# Sequence changes in a nanobody against a DUF4274 domain-containing protein

The target, a DUF4274 domain-containing protein from Erythrobacter sp. SG61-1L, is modelled with this sequence: MSAAAFALTGTSAAAADNLDCMSRPFEAGDQEVVDGFVRDFDLVEWSVTGGGEVLADVMNARADMCAIEFGWSDEAGTDAFLWLIGGFLEQGLKANAPISAEEIGRLEASFAAADEARLLRSMGPQIDPDFYGTAEPSDDDLIYLGGLLENSGVAATDENATFTGALLAARLTRIHWARVFAKN

The starting binder, a 125-residue nanobody (VHH), has this sequence: QVQLQESGGGLVQAGGSLRLSCAASGRTSSIRVMGWFRQAPGKEREFVAAIITLVQFTKYVDSVKGRFTISRDNSKNTVYLEMNSLKPEDTAVYYCGAQRRKYRINTDESGYDYWGQGTQVTVSS

The target site is mostly helical. It includes hydrophobic residues (W46, L55, A56, M59, F81, L82, I85, I127, P129, W177), acidic ones (E53, D64, D74, E75, D130) and neutral polar ones (T49, N60, T78). Loops contribute G50, G51, G52 and T134.

All structures and binding effects described here are computed, and none is a laboratory measurement. Residues are numbered sequentially along each chain, not by an antibody scheme. Each candidate changes the binder and is compared with the best design so far, initially the starting nanobody.

## V55→N and F57→H

Carrying V55→N and F57→H in CDR2, the binder is predicted to bind worse than the starting design. Both changes replace hydrophobic side chains with polar ones. Neither design settles into a reliable position on the target, so no contacts explain the difference. The starting design stays.

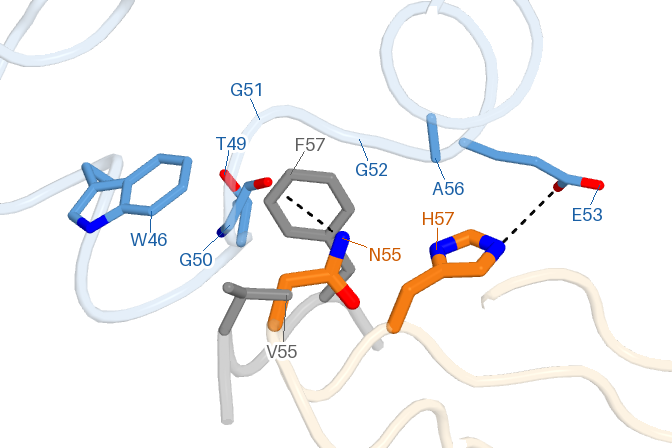
Binder changes V55→N and F57→H near target W46, G50–G52 and A56, with old side chains gray, new ones orange and target residues blue. In every panel, a dashed line is a polar contact in that particular model; a bond that most other predictions lack is treated as absent in the text.

## S30→G and K102→R

With S30→G in CDR1 and K102→R in CDR3, predicted binding improves greatly. The binder now adopts a defined pose, in which its G30 backbone hydrogen-bonds to target D130 and its R102 forms a salt bridge with target D64. Glycine allows more backbone conformations, and arginine reaches farther than lysine, but the gain cannot be assigned to either alone. Both are carried forward.

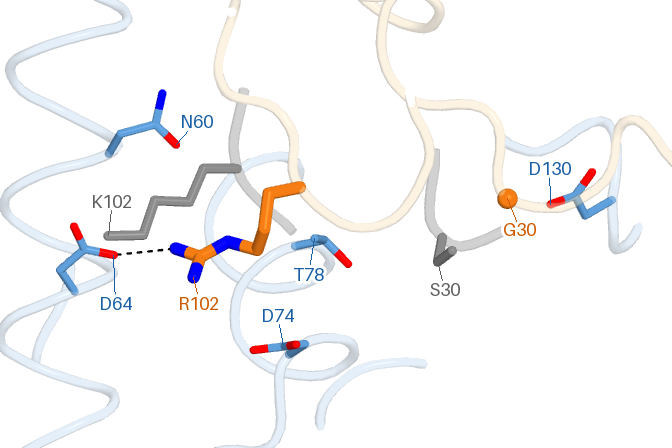
Binder changes S30→G and K102→R with target N60, D64, D74, T78 and D130.

## Y103→A

In simulations of the complex, the CDR3 variant Y103→A is predicted to bind far more favorably than the best design so far. The tyrosine lies against target T78, F81 and L82, and its backbone hydrogen-bonds to N60. Alanine retains that bond and the F81 contact, and adds a backbone hydrogen bond to target T78. Binder R101 also comes to rest against target D74 and E75, forming a salt bridge with the latter.

Removing the ring probably lets CDR3 sit closer to the helices, a reminder that a large side chain can touch the target and still obstruct a better fit. A103 is kept.

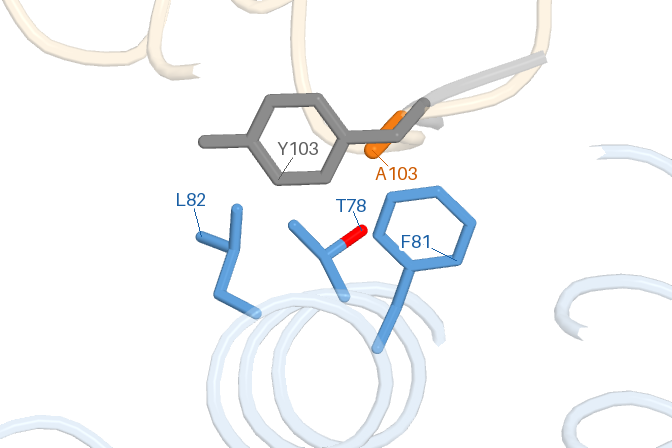
Binder change Y103→A with target T78, F81 and L82.

## G30→K and F57→Y

The predicted effect of G30→K with F57→Y is a large reduction in target engagement. The pose shifts. Binder K30 trades the backbone bond to target D130 for salt bridges with E75 and D79 and contact with T78 and W177. Binder F57 sits among target W46, G52, L55, A56, M59, F81 and I85, whereas tyrosine meets only G52 and E53.

Binder T28 and S29 find new hydrogen bonds, but binder R32 loses its salt bridge to target D130, and binder L54 leaves target P129 and W177. The new polar contacts apparently cannot repay the lost packing. Either change could drive the shift, and neither is kept.

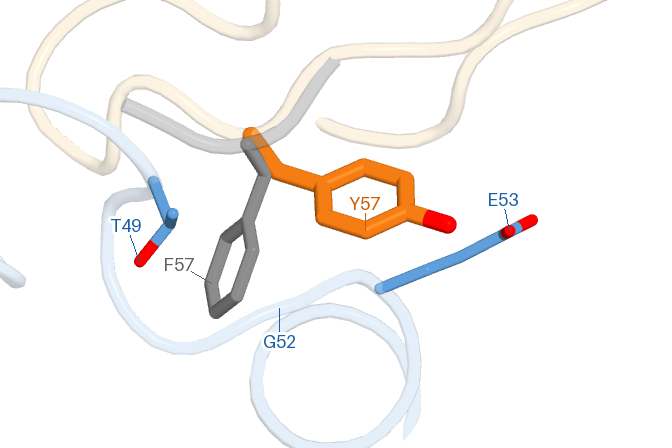
Binder change F57→Y near target T49, G52 and E53, with the old binder laid onto the new pose.

## R102→Y

Carrying R102→Y, the binder is expected to bind worse than the best design so far. Tyrosine still lies against target D74 and hydrogen-bonds to it, but the salt bridge with D64 disappears. The bond from binder A103 to target T78 goes too. A neutral donor seems a poor substitute for a positive charge among these aspartates, and R102 stays.

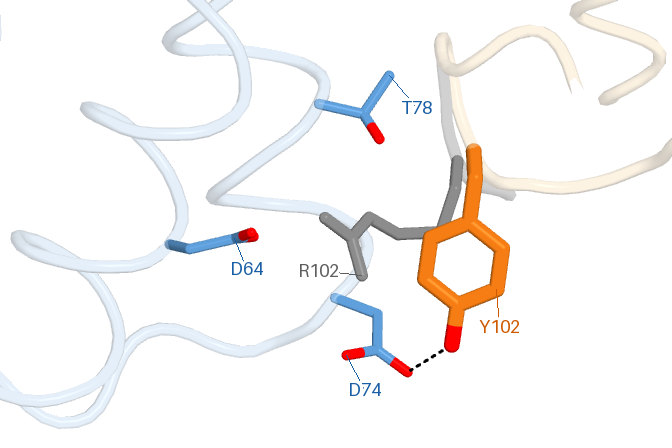
Binder change R102→Y with target D64, D74 and T78.

## R101→Y and R104→V

When CDR3 takes R101→Y and R104→V, predicted binding suffers. Binder Y101 keeps contact with target E75 and the backbone bond to T78, but has no salt bridge. Binder V104 still touches target N60, yet lacks the arginine's hydrogen bond to that residue's backbone and its salt bridge with D64. Removing positive charge from an acidic surface is a plausible cause, although this pair cannot show which arginine matters. Both arginines remain.

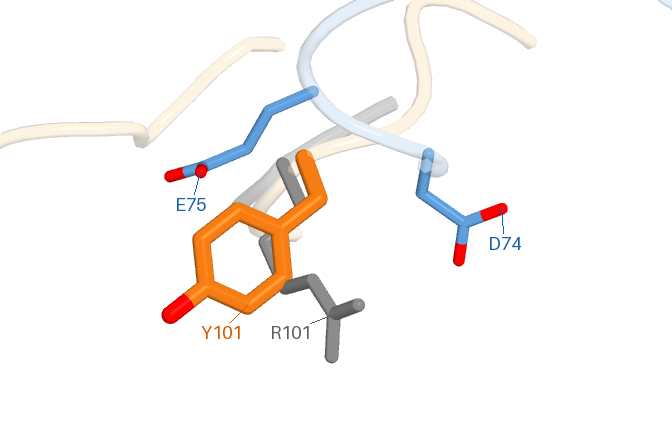
Binder change R101→Y with target D74 and E75.

## F57→H

In the modelled complex, the F57→H variant is expected to bind far less favorably than the best design so far. Histidine hydrogen-bonds to the backbone of target G50 and G52 and rests against G50 and A56, but no longer packs with W46, L55, M59, F81 or I85. Binder Q56 also loses its backbone bond to target G51.

Here position 57 is tested alone. The pocket appears to need a nonpolar ring, and hydrogen bonds at its rim do not compensate. F57 is retained.

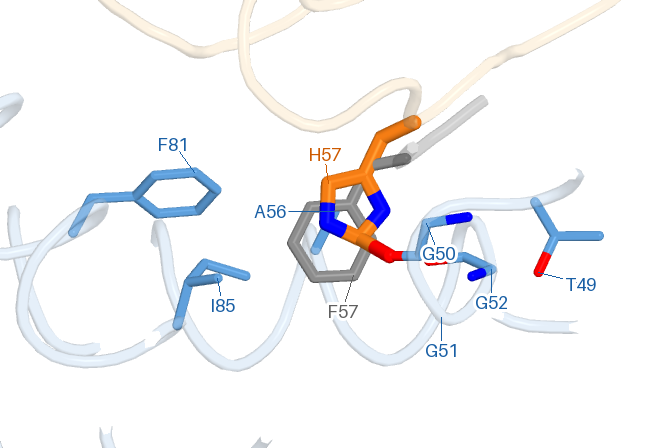
Binder change F57→H with target G50–G52, A56, F81 and I85.

## R102→D

The computed effect of R102→D is much weaker engagement than in the best design so far. Aspartate loses the contacts with target D64 and D74 and only grazes T78. Binder A103 also loses its bond to target N60, and binder F57 parts from target F81. Repulsion between like charges probably unsettles the loop and its neighbors. The change is discarded.

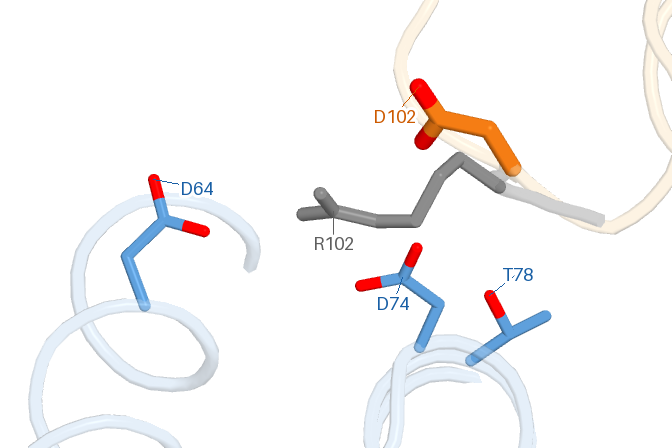
Binder change R102→D with target D64, D74 and T78.

## R101→S and R102→K

Carrying R101→S and R102→K, the binder is predicted to bind much like the best design so far. Binder S101 replaces the salt bridge to target E75 with a hydrogen bond and keeps the backbone bond to T78. Binder K102 forms its salt bridge with target D74 instead of D64. In this setting, position 102 seems to accept either positive side chain. With no gain, the pair is not adopted.

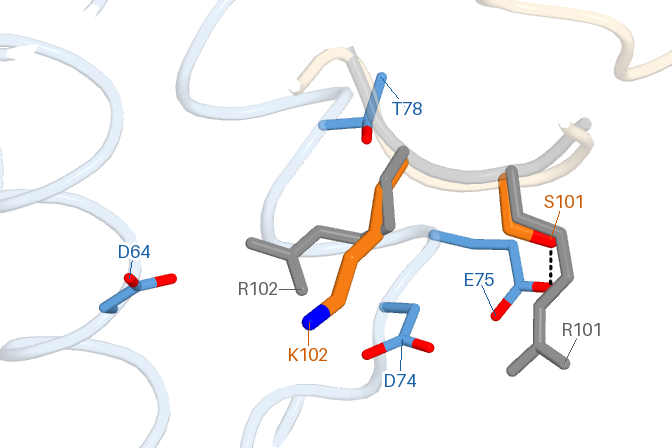
Binder changes R101→S and R102→K with target D64, D74, E75 and T78.

## T58→I

With T58→I in CDR2, predicted binding is essentially unaffected. Threonine makes a backbone-to-backbone hydrogen bond with target G51, while isoleucine only brushes T49, G50, G51 and E53. A new bond from binder Q56 to the backbone of target W46 may offset the loss. T58 stays.

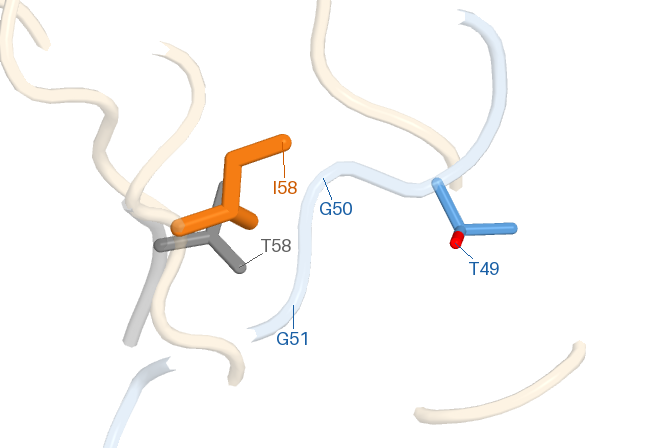
Binder change T58→I with target T49, G50 and G51.

## T28→S and R102→N

In simulation, the variant with T28→S and R102→N is predicted to bind less favorably than the best design so far. Binder T28, in CDR1, has only a marginal contact with target D130, and serine has no lasting one. Binder N102 gives up target D64 and D74, and neighboring R101 stops packing against target D74 and E75. The lost charge at 102 is the likelier cause, in line with the tyrosine and aspartate results, but it is not isolated here. Neither change is kept.

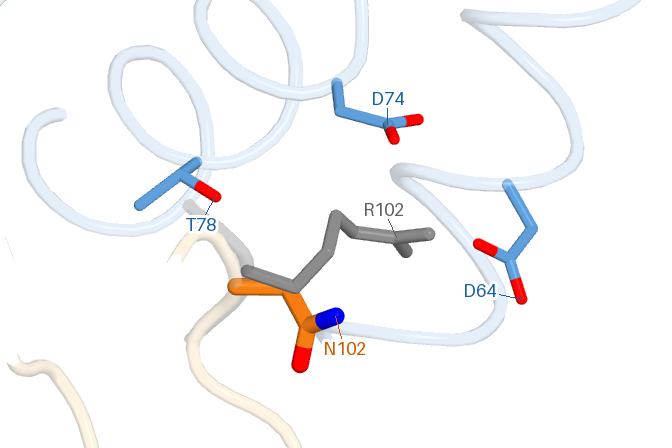
Binder change R102→N with target D64, D74 and T78.

## R32→P and L54→T

The predicted effect of R32→P in CDR1 with L54→T in CDR2 is a sharp drop in engagement. Binder P32 still meets target T78 but cannot form the salt bridge with D130. Binder L54 covers target L82, P129 and W177, whereas the smaller, polar threonine hardly reaches L82 and I127. New bonds from binder T28 and S29 to target D130 do not rescue the candidate. Either loss could be responsible, and R32 and L54 both stay.

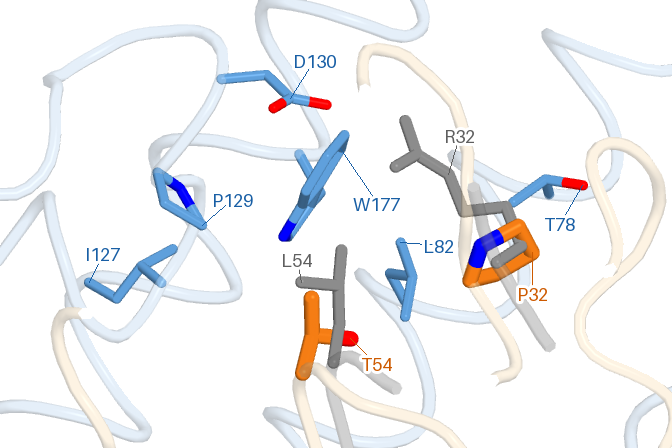
Binder changes R32→P and L54→T with target T78, L82, I127, P129, D130 and W177.

## F57→Q and R102→K

Carrying F57→Q and R102→K, the binder is computed to bind worse than the best design so far. Much like histidine, binder Q57 bonds to the backbone of target G50 and touches G50 and A56, leaving the rest of the pocket unfilled. The bond from binder Q56 to target G51 is again lost. Binder K102 pairs with target D74, as it did when tolerated alongside S101, so suspicion falls mainly on position 57. The pair is set aside.

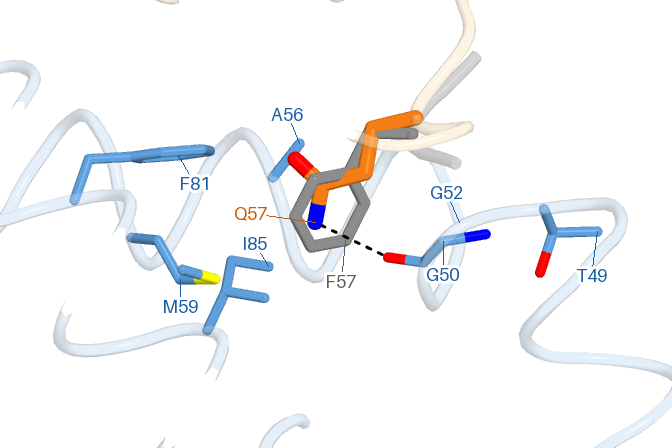
Binder change F57→Q with target G50, A56, M59, F81 and I85.

## R101→S

With R101→S alone, predicted binding is about unchanged. Serine makes only glancing contact with target D74 and T78, and the E75 salt bridge is gone. That bridge therefore looks dispensable. The earlier decline with Y101 and V104 more likely reflects the loss of binder R104 or the bulk of tyrosine. R101 remains, since serine offers no advantage.

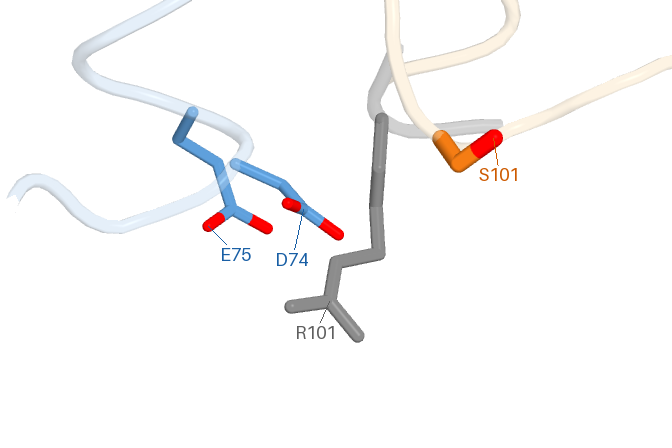
Binder change R101→S with target D74 and E75.

## Q56→G and I105→L

In simulations, the variant with Q56→G in CDR2 and I105→L in CDR3 is predicted to bind more favorably than the best design so far. Binder Q56 rests on target W46 and G50 and hydrogen-bonds to the backbone of S47 and G51. Glycine gives these up and only skims target T49–G51, but binder T58 gains a backbone bond with target E53, and binder V55 meets target I85. Binder L105 packs against target E53, where isoleucine has no persistent contact.

Glycine may let CDR2 settle against the target loop, and leucine's branching may suit the surface better. Their contributions cannot be separated, and both are carried forward.

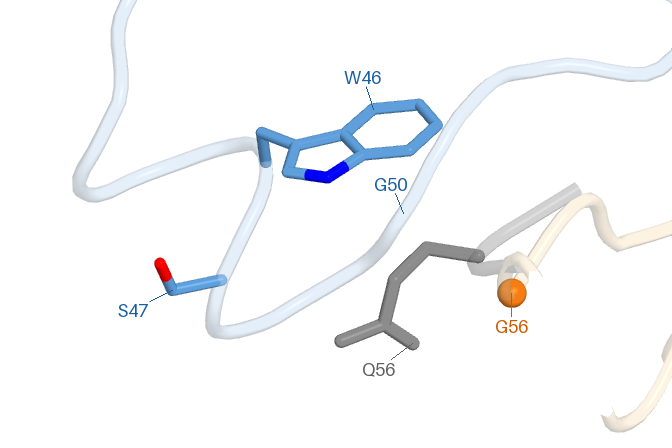
Binder change Q56→G with target W46, S47 and G50.

## S29→P and E109→P

The computed effect of S29→P in CDR1 with E109→P in CDR3 leaves engagement comparable to the best design so far. Binder position 29 just reaches target D130 with either residue, and position 109 stays clear of the interface. Proline restricts the backbone, which these peripheral positions seem to tolerate without benefit. The prolines are not adopted.

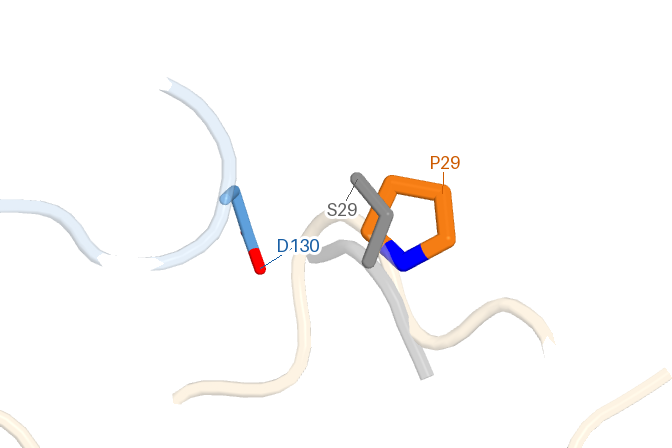
Binder change S29→P with target D130.

## I52→T and L105→S

Carrying I52→T in CDR2 and L105→S in CDR3, the binder is predicted to bind far worse than the best design so far. Binder I52 packs against target F81 and binder L105 against target E53, but with small polar residues at both positions no reliable pose emerges. Lost nonpolar packing or altered loop shape could be the cause, and no new contacts are available to decide. Neither change is kept.

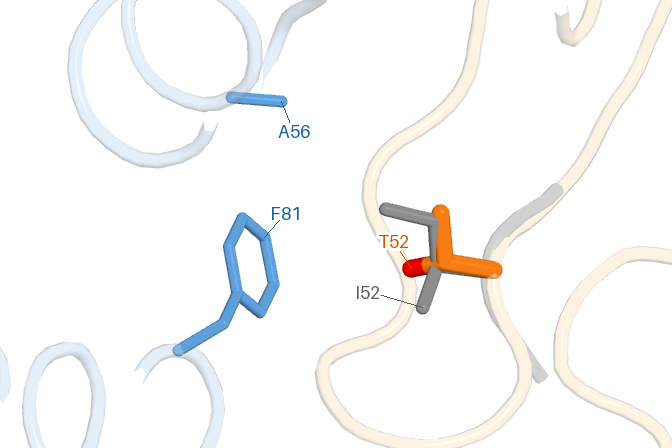
Binder change I52→T near target A56 and F81, with the variant laid onto the earlier design's pose.

## What the target favors

The best design overall carries S30→G, Q56→G, K102→R, Y103→A and I105→L. It has a confidently modelled interface and is predicted to bind far better than the starting nanobody.

Its sequence is: QVQLQESGGGLVQAGGSLRLSCAASGRTSGIRVMGWFRQAPGKEREFVAAIITLVGFTKYVDSVKGRFTISRDNSKNTVYLEMNSLKPEDTAVYYCGAQRRRARLNTDESGYDYWGQGTQVTVSS

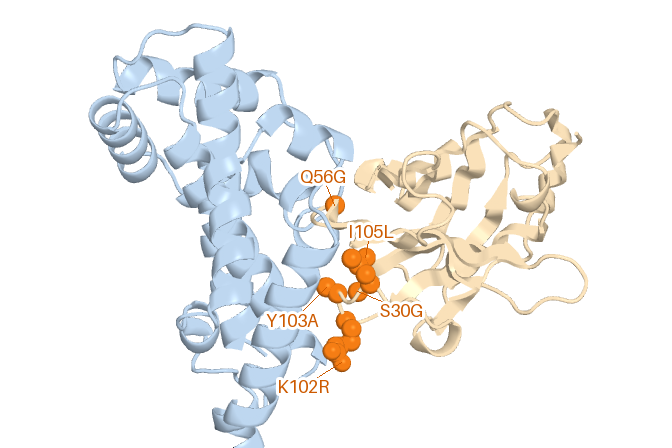
The whole final complex, with the target pale blue, the binder pale orange and side chains that differ from the start as orange spheres.

The predictions favor a hydrophobic CDR2. Binder F57 fills the pocket formed by target W46, L55, A56, M59, F81 and I85, and every candidate replacing it with histidine, glutamine or tyrosine fares worse. Binder I52, L54 and V55 extend this packing across target F81, L82, I85, P129 and W177, although none is tested alone.

They also favor positive charge facing the target's aspartates. The evidence is clearest at binder position 102, beside target D64 and D74, where arginine or lysine suits the site, neutral residues do worse and aspartate far worse. Binder R104 with target D64, and binder R32 with target D130, appear useful on the evidence of paired changes. Binder position 101 can do without its charge.

Finally, the models favor small residues where the backbone approaches the target: alanine at binder position 103 and, less certainly, glycine at 30 and 56, the latter together with leucine at 105. The features to avoid are a bulky ring at 103, loss or reversal of the charge at 102, and polar side chains that trade hydrophobic packing for hydrogen bonds at the pocket's edge.